Researcher: The target is a dinitrogenase iron-molybdenum cofactor biosynthesis domain-containing protein from Acidilobus: MRIAIFYGGQDFALQPLSRAEVLGIIDEEQKVVEQYENPAPEMGSQAAIEGLIELGAKAVIVRDDTLSQSEYKALKGQVKFMPTQLGNLYDVLEHLEEVKQGAKDQLEGLEQGESAQQES

The starting binder is a nanobody: QVQLVESGGGLVQAGGSLRLSCAASGSTFTFDVMGWYRQAPGKQREVVATSTSSGVTKYADSVKGRFTISRDNDKNTVDLQMNNLKPEDTADYYCRAFRLDSEYGYAIYWGQGTQVTVSS

Backbone model:
Amino acid sequence: MRIAIFYGGQDFALQPLSRAEVLGIIDEEQKVVEQYENPAPEMGSQAAIEGLIELGAKAVIVRDDTLSQSEYKALKGQVKFMPTQLGNLYDVLEHLEEVKQGAKDQLEGLEQGESAQQES
Amino acid sequence: QVQLVESGGGLVQAGGSLRLSCAASGSTFTFDVMGWYRQAPGKQREVVATSTSSGVTKYADSVKGRFTISRDNDKNTVDLQMNNLKPEDTADYYCRAFRLDSEYGYAIYWGQGTQVTVSS
């Protein structure tokens, strides 16, 4: 499985999709992390979303601040979401099996706000 | 065959100081991140401090201002200077190293630990 993760290039700290320096692809079969310059800071979030899908990611590792609601909507149905409270790439890699077990098709917090506000 | 060995643990009175050292052997490369972790009896292992090869350091809130992490890349060592020690700093302290290698994959290494006991 290939898993997208967004982090800082110098400290490996997890960062939001819109601002992260690095788009990483964890390739579990090869046990590598492919590192790409994240296009989102200069070209917008849709470029990063299209990029990770083109790179074959089937899941995205997320914290509470990783995705905006619009980014979530664009990814929903195309990838699974793997929530974590871990703060950096190397802790995620060490606990990857536990992180994967939390994979889900939707993020409840981003769904609830949308449903509650759009009823008319 | 990478091996991490900690030293410098022991018994110290509250308010005292200790310096932990971690030496890596069997490595001909620089680690991307080295750090110190600790585990108190009955608790989960937690991060204390990390240092990246680019010089970025991070500390747990509970040790900021009291602990200092430093690296010596020539000796392949990482040290933790612990000042103003408190009984709640009592734990087994572990060295951890992380390597991200785009050709051979990533690796995480742990030392066997050294015990620190801080008495009242």
């Amino acid at each position: 499985m290939r898993i997208a993760i967004f982090y800082g290039g110098q400290d490996f700290a997890l960062q939001p999709l819109s601002r992260a320096e690095v788009l990483g692809i964890i390739d579990e079969e090869q046990k590598v992390v492919e590192q790409y310059e994240n296009p989102a800071p200069e070209m917008g979030s849709q470029a990063a979303i299209e990029g990770l899908i083109e790179l074959g990611a089937k899941a995205v590792i997320v914290r509470d601040d990783t995705l905006s609601q619009s980014e979530y909507k664009a990814l929903k149905g195309q990838v699974k979401f793997m929530p974590t409270q871990l703060g950096n790439l190397y802790d995620v890699l060490e606990h990857l099996e536990e992180v994967k077990q939390g994979a889900k098709d939707q993020l409840e917090g981003l769904e609830q706000g949308e449903s509650a506000q759009q009823e008319s | 065959q990478v091996q991490l060995v900690e030293s410098g643990g022991g018994l110290v009175q509250a308010g005292g100081s200790l310096r932990l050292s971690c030496a890596a052997s069997g490595s001909t490369f620089t680690f991307d991140v080295m750090g110190w972790y600790r585990q108190a009896p009955g608790k989960q292992r937690e991060v204390v401090a990390t240092s990246t090869s680019s010089g970025v350091t991070k500390y747990a809130d509970s040790v900021k201002g009291r602990f200092t992490i430093s690296r010596d890349n020539d000796k392949n060592t990482v040290d933790l200077q612990m000042n103003n020690l408190k009984p709640e700093d009592t734990a087994d302290y572990y060295c951890r190293a992380f390597r991200l290698d785009s050709e051979y994959g990533y690796a995480i290494y742990w030392g066997q630990g050294t015990q620190v006991t801080v008495s009242s």

How does it sit?

Modeller: All structures and binding effects here are computed rather than measured, and numbering is sequential along each chain. Binder F98, L100, Y106 and I108, in CDR3, cover a largely hydrophobic patch around target V33, Y90 and L93. Binder R96 forms salt bridges with target D91 and E94. CDR1 rests against target F12, and CDR2 meets target Q10 and D11.

Researcher: The first round mutates the binder with Y104S and Y106W. Y104 has no steady contact, while Y106 lies against target K31, V32, V33 and L93. Is the pair harmful or helpful?

Modeller: Helpful, the predictions say, so this becomes the parent, the design that further mutations build on. W106 loses a backbone hydrogen bond to target K31 but additionally reaches target I26 and L96, and S104 grazes target K31. The larger ring may bury more hydrophobic surface, though either mutation could be responsible.

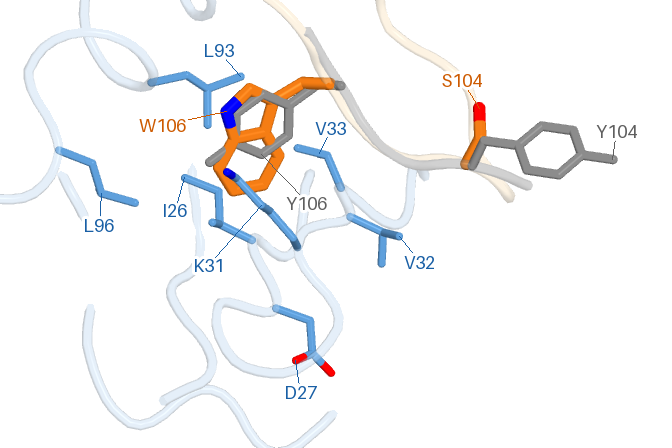
Y106W and Y104S near target I26, K31, V33, L93 and L96, with old side chains gray, new ones orange and target residues blue. In every panel, a dashed line is a polar contact in that particular model; the description keeps to bonds found in a majority of the models.

Researcher: Consider D32Y and F98P. D32 touches target F12, and F98 meets target Y90 and L93. Do they raise, lower or preserve binding?

Modeller: They lower predicted binding sharply, leaving no reliable pose. Proline removes an aromatic ring and may distort CDR3, but D32Y could contribute too.

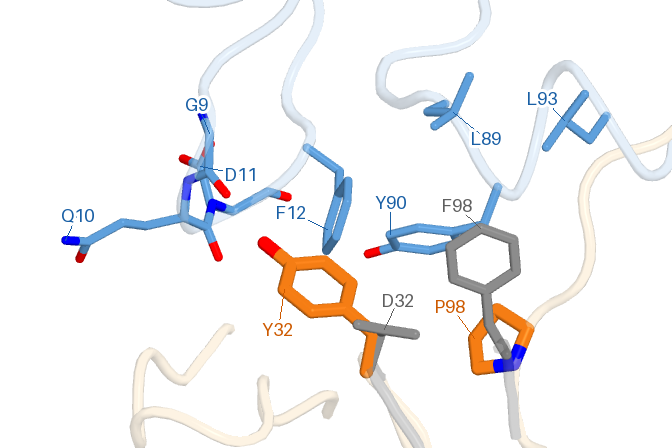
D32Y and F98P overlaid on the parent's pose, near target F12, Y90 and L93.

Researcher: F98I and W106R replace two rings that share target L93. If we swap them in, does the binder hold on any differently?

Modeller: Yes, it is predicted to lose hold badly and cannot be confidently placed. Losing both rings and bringing a charge to a hydrophobic patch is probably costly.

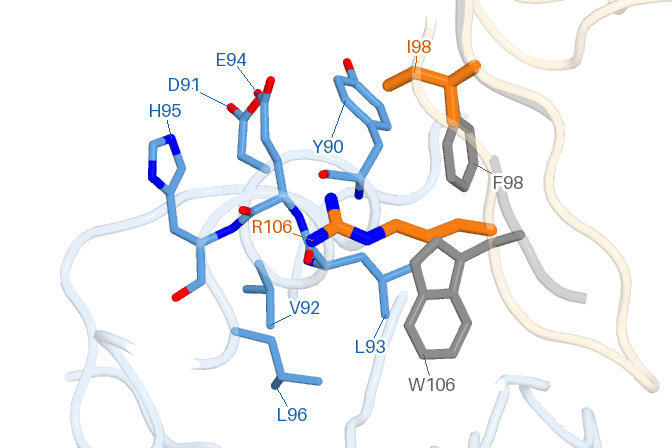
F98I and W106R overlaid on the parent's pose, near target Y90, L93 and L96.

Researcher: K58 pairs with target D11, and L100 touches target V33. Do K58R and L100V make it bind better?

Modeller: No, predicted binding stays about the same, so the parent stands. R58 keeps the salt bridge, V100 adds target F12 and Q35, and binder F98 gains target F12 and L89. CDR2 loses contacts with target Q10 and D11, perhaps offsetting those gains.

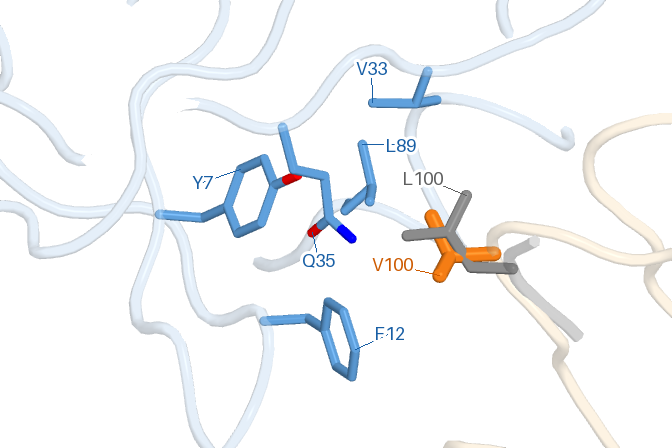
L100V beside target F12, V33 and Q35.

Researcher: S54 hydrogen-bonds to the backbone of target Q10, and I108 rests on target L93 and E94. Would S54H with I108R improve on the parent?

Modeller: No, it is a large predicted setback, with no dependable pose. Histidine may not fit where serine bonds, and arginine may cover the target's leucine poorly.

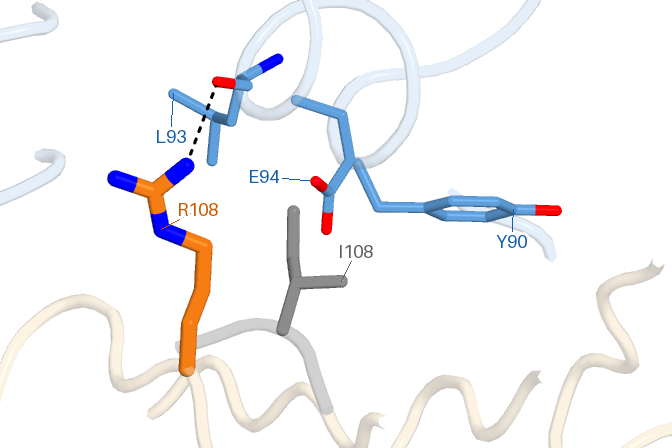
I108R beside target Y90, L93 and E94.

Researcher: Binder V33 touches target F12 and Y90, while W106 spans the patch around target V33 and L93. Do V33L and W106L strengthen or weaken the complex?

Modeller: They weaken the modelled complex greatly, and its arrangement becomes uncertain. Leucine could be too bulky at binder position 33, too small at 106, or both.

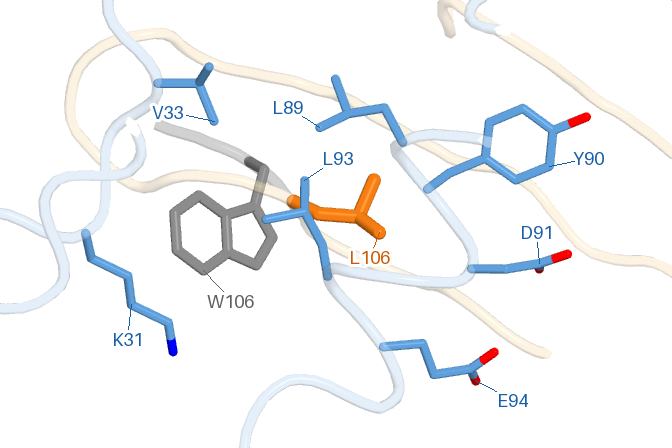
W106L overlaid on the parent's pose, near target K31, V33 and L93.

Researcher: Now L100V comes with W106Y, changing two residues that touch target V33. Is that harmful or helpful?

Modeller: Helpful, by prediction, and both carry forward. V100 again adds target F12 and Q35, and binder F98 gains target F12 and L89, while Y106 gives up target I26 and L96. The shorter valine may let CDR3 settle closer. Since it brings no net gain alongside K58R, its partner mutation seems to matter.

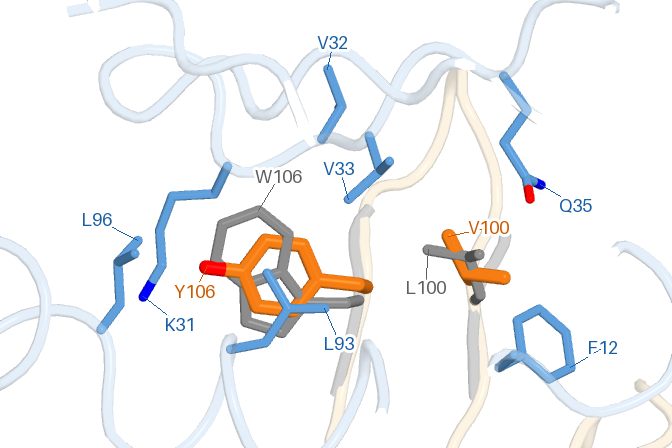
L100V and W106Y among target F12, K31, V33, Q35 and L93.

Researcher: Consider T52K and S54A, where both old residues hydrogen-bond to the backbone of target Q10. Is binding raised, lowered or preserved?

Modeller: Predicted binding falls steeply, and no trustworthy pose emerges. Both hydroxyls disappear, and the long lysine may crowd the target's loop.

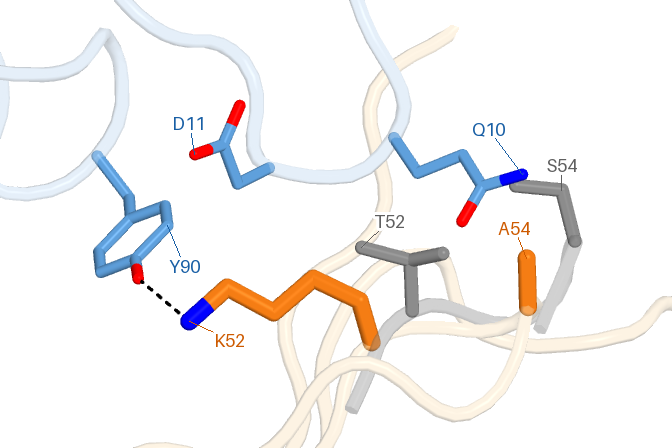
T52K and S54A near target Q10, D11 and Y90.

Researcher: S102 skims target V32, V33 and E34, and Y106 covers target K31 through V33 and L93. With S102F and Y106I, does the grip change?

Modeller: Yes, the expected grip is far weaker, with no clear placement. Isoleucine may be a poor substitute for a flat ring along the strand, or phenylalanine may not fit.

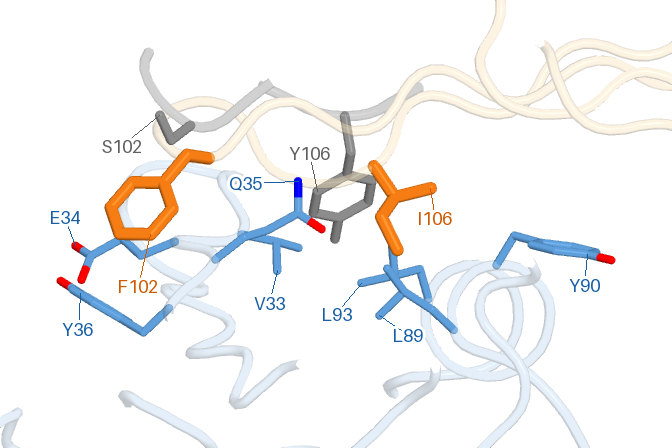
S102F and Y106I overlaid on the parent's pose, near target V33, E34, Q35 and L93.

Researcher: R99 has no steady contact, and E103 only brushes target V32. Do R99Y and E103D make it bind better?

Modeller: Yes, predicted binding goes up, making this the new parent. Y99 still lacks a steady partner and D103 still brushes target V32, so the contacts don't explain the gain.

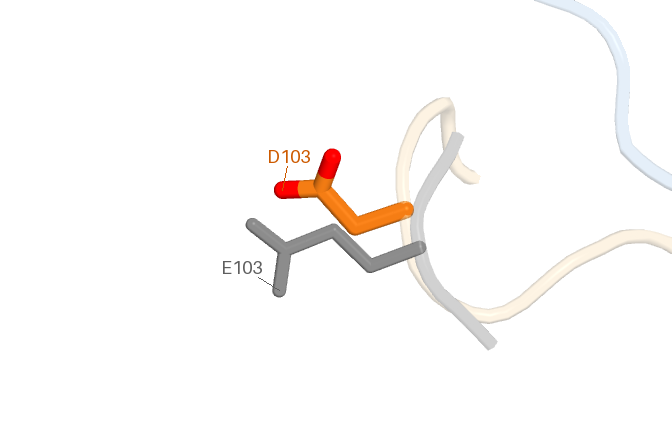
E103D, with no target residue close enough to draw.

Researcher: D32 touches target F12, while R96 lies against target Y90 and bridges to D91 and E94. Would D32L with R96F be an improvement?

Modeller: No, the prediction is a severe setback without a settled pose. Phenylalanine cannot pair with the two acids, a plausible cause, though D32L is not ruled out.

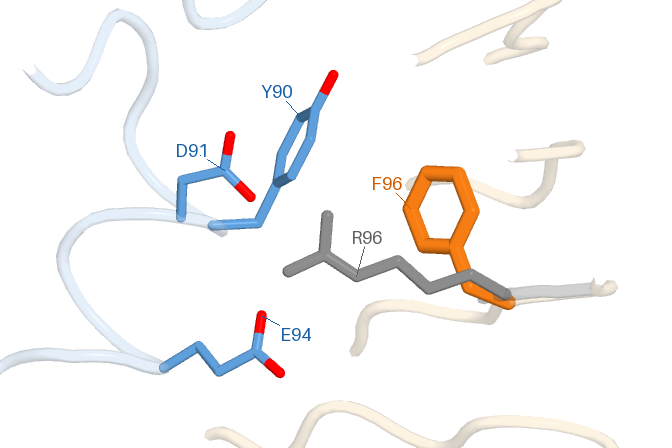
R96F beside target Y90, D91 and E94.

Researcher: R96K changes that same bridging arginine, and F98W changes the ring among target F12, L89, Y90 and L93. Do they strengthen or weaken the complex?

Modeller: They are computed to weaken it greatly, leaving the pose unresolved. Lysine keeps the charge, so I suspect tryptophan is too large for that space.

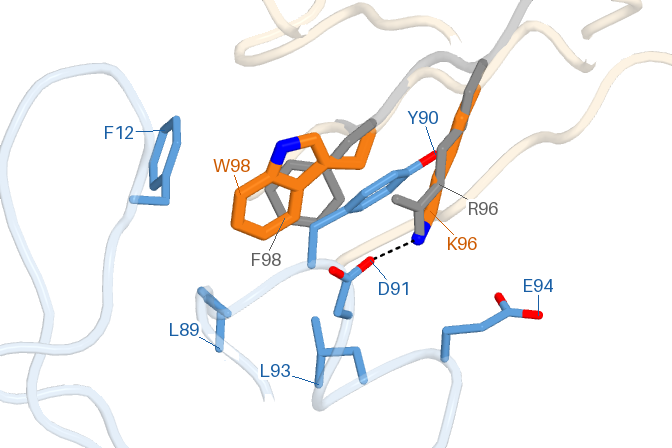
R96K and F98W among target F12, L89, Y90, D91, L93 and E94.

Researcher: R96K appears again, with D103L changing the residue that grazes target V32. Harmful or helpful?

Modeller: Harmful in the predictions, though less so than with F98W. K96 keeps both salt bridges and L103 still grazes target V32, but binder K96 and I108 both lack the parent's packing against target Y90. Arginine's broad, flat end may offer more than charge.

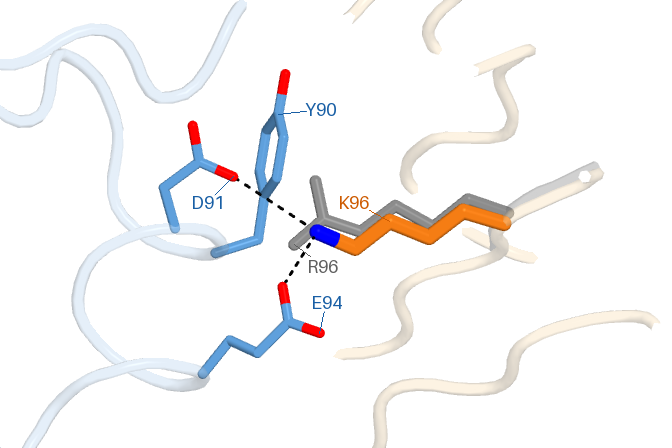
R96K beside target Y90, D91 and E94.

Researcher: Consider D32G and Y106P, at the contacts with target F12 and the target's K31 to V33 strand, respectively. What happens to binding?

Modeller: It is predicted to drop heavily, with no credible pose. Proline removes the ring and restricts the backbone, while glycine may loosen CDR1.

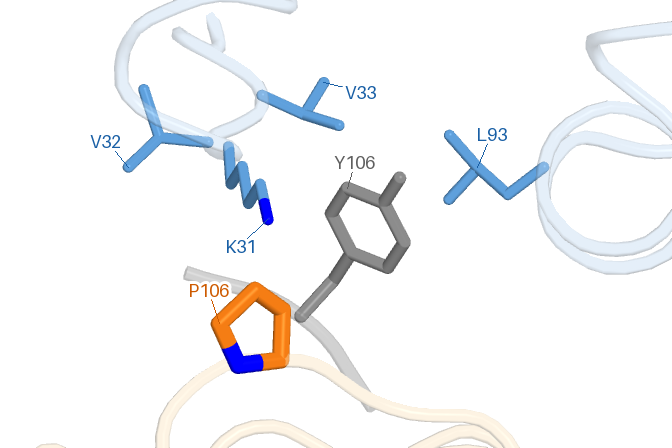
Y106P overlaid on the parent's pose, near target K31, V32, V33 and L93.

Researcher: V56 touches target Q10, and V100 touches target F12, V33 and Q35. With V56S and V100L, does the binder hold on differently?

Modeller: Not really; the modelled hold is about the same, and the parent stays. S56 has no steady contact, L100 loses target F12, and binder F98 loses target L89. Even the salt bridge from binder K58 to target D11 goes, suggesting these contacts are dispensable here.

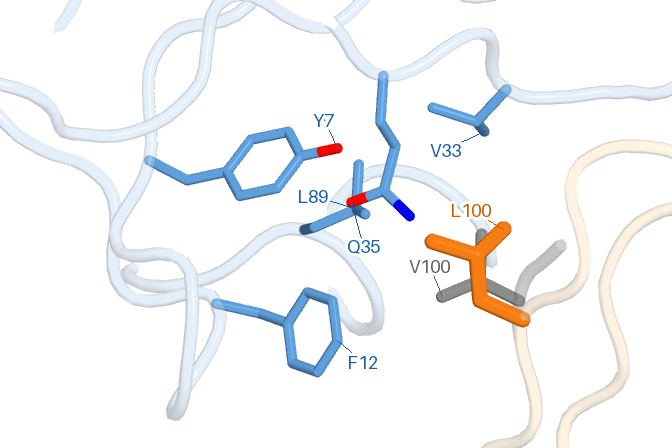
V100L near target F12, V33, Q35 and L89.

Researcher: V56 rests on target Q10, and D101 lightly touches target V33. Do V56T and D101S improve binding?

Modeller: No, it is expected to bind worse. T56 only skims target Q10 and S101 has no steady contact, although binder T52 gains target D11. Since serine is tolerated at 56 in the previous round, D101 may help shape CDR3, but that is unproven.

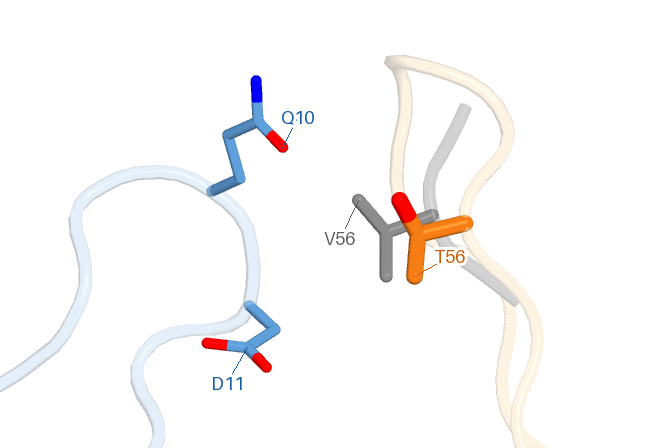
V56T beside target Q10 and D11.

Researcher: In this parent, S102 hydrogen-bonds to the backbone of target Q35, and Y106 covers target K31 through V33 and L93. Would S102P with Y106L be an improvement?

Modeller: No, it is a major computed setback, and the binder's position is uncertain. Proline cannot make that hydrogen bond and leucine lacks the ring, so either could loosen CDR3 from the strand.

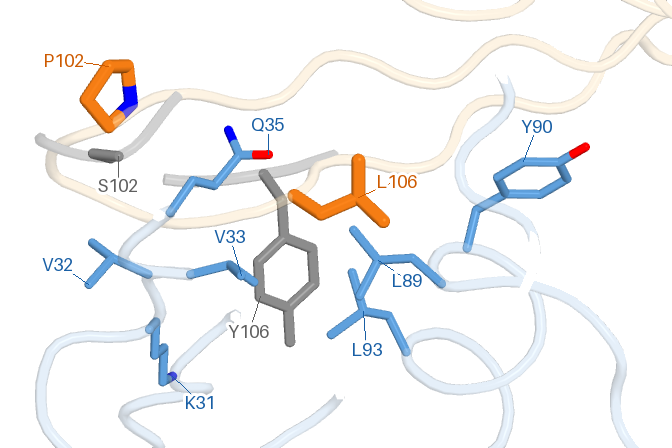
S102P and Y106L overlaid on the parent's pose, near target K31, V33, Q35 and L93.

Researcher: Which design is best overall?

Modeller: The one carrying R99Y, L100V, E103D and Y104S, with tyrosine restored at 106. It has a confident modelled interface and is predicted to bind far better than the start: QVQLVESGGGLVQAGGSLRLSCAASGSTFTFDVMGWYRQAPGKQREVVATSTSSGVTKYADSVKGRFTISRDNDKNTVDLQMNNLKPEDTADYYCRAFYVDSDSGYAIYWGQGTQVTVSS

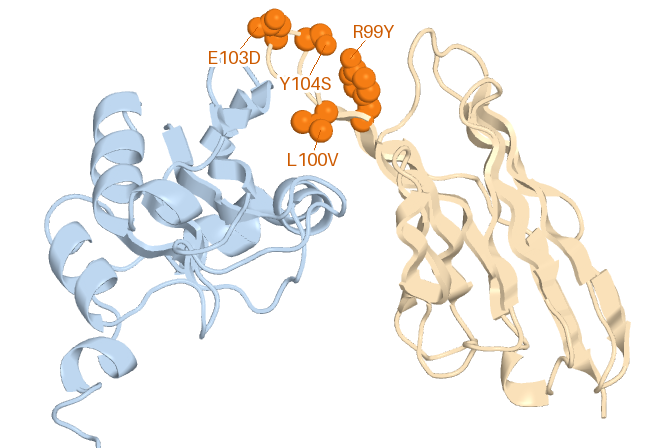
The final complex, with the target pale blue, the binder pale orange and side chains that differ from the start as orange spheres.

Researcher: What does this target want from a binder?

Modeller: The predictions favor hydrophobic cover over target F12, V33, Y90 and L93. On the binder, that means phenylalanine at 98, tyrosine or tryptophan at 106, and aliphatic residues at 33, 100 and 108, with valine or leucine both workable at 100. They also favor arginine at binder 96 facing target D91 and E94, and small hydroxyl side chains at binder 52, 54 and 102 near the target's backbone. Binder W110 adds a hydrogen bond to target E94, though no round tests it.

Because the mutations come in pairs, individual blame is uncertain. Still, every variant that replaces binder D32 or F98, or removes the aromatic ring at 106, is predicted to bind far worse. Avoid those changes, along with prolines in the contacting part of CDR3 and new charges over the hydrophobic patch.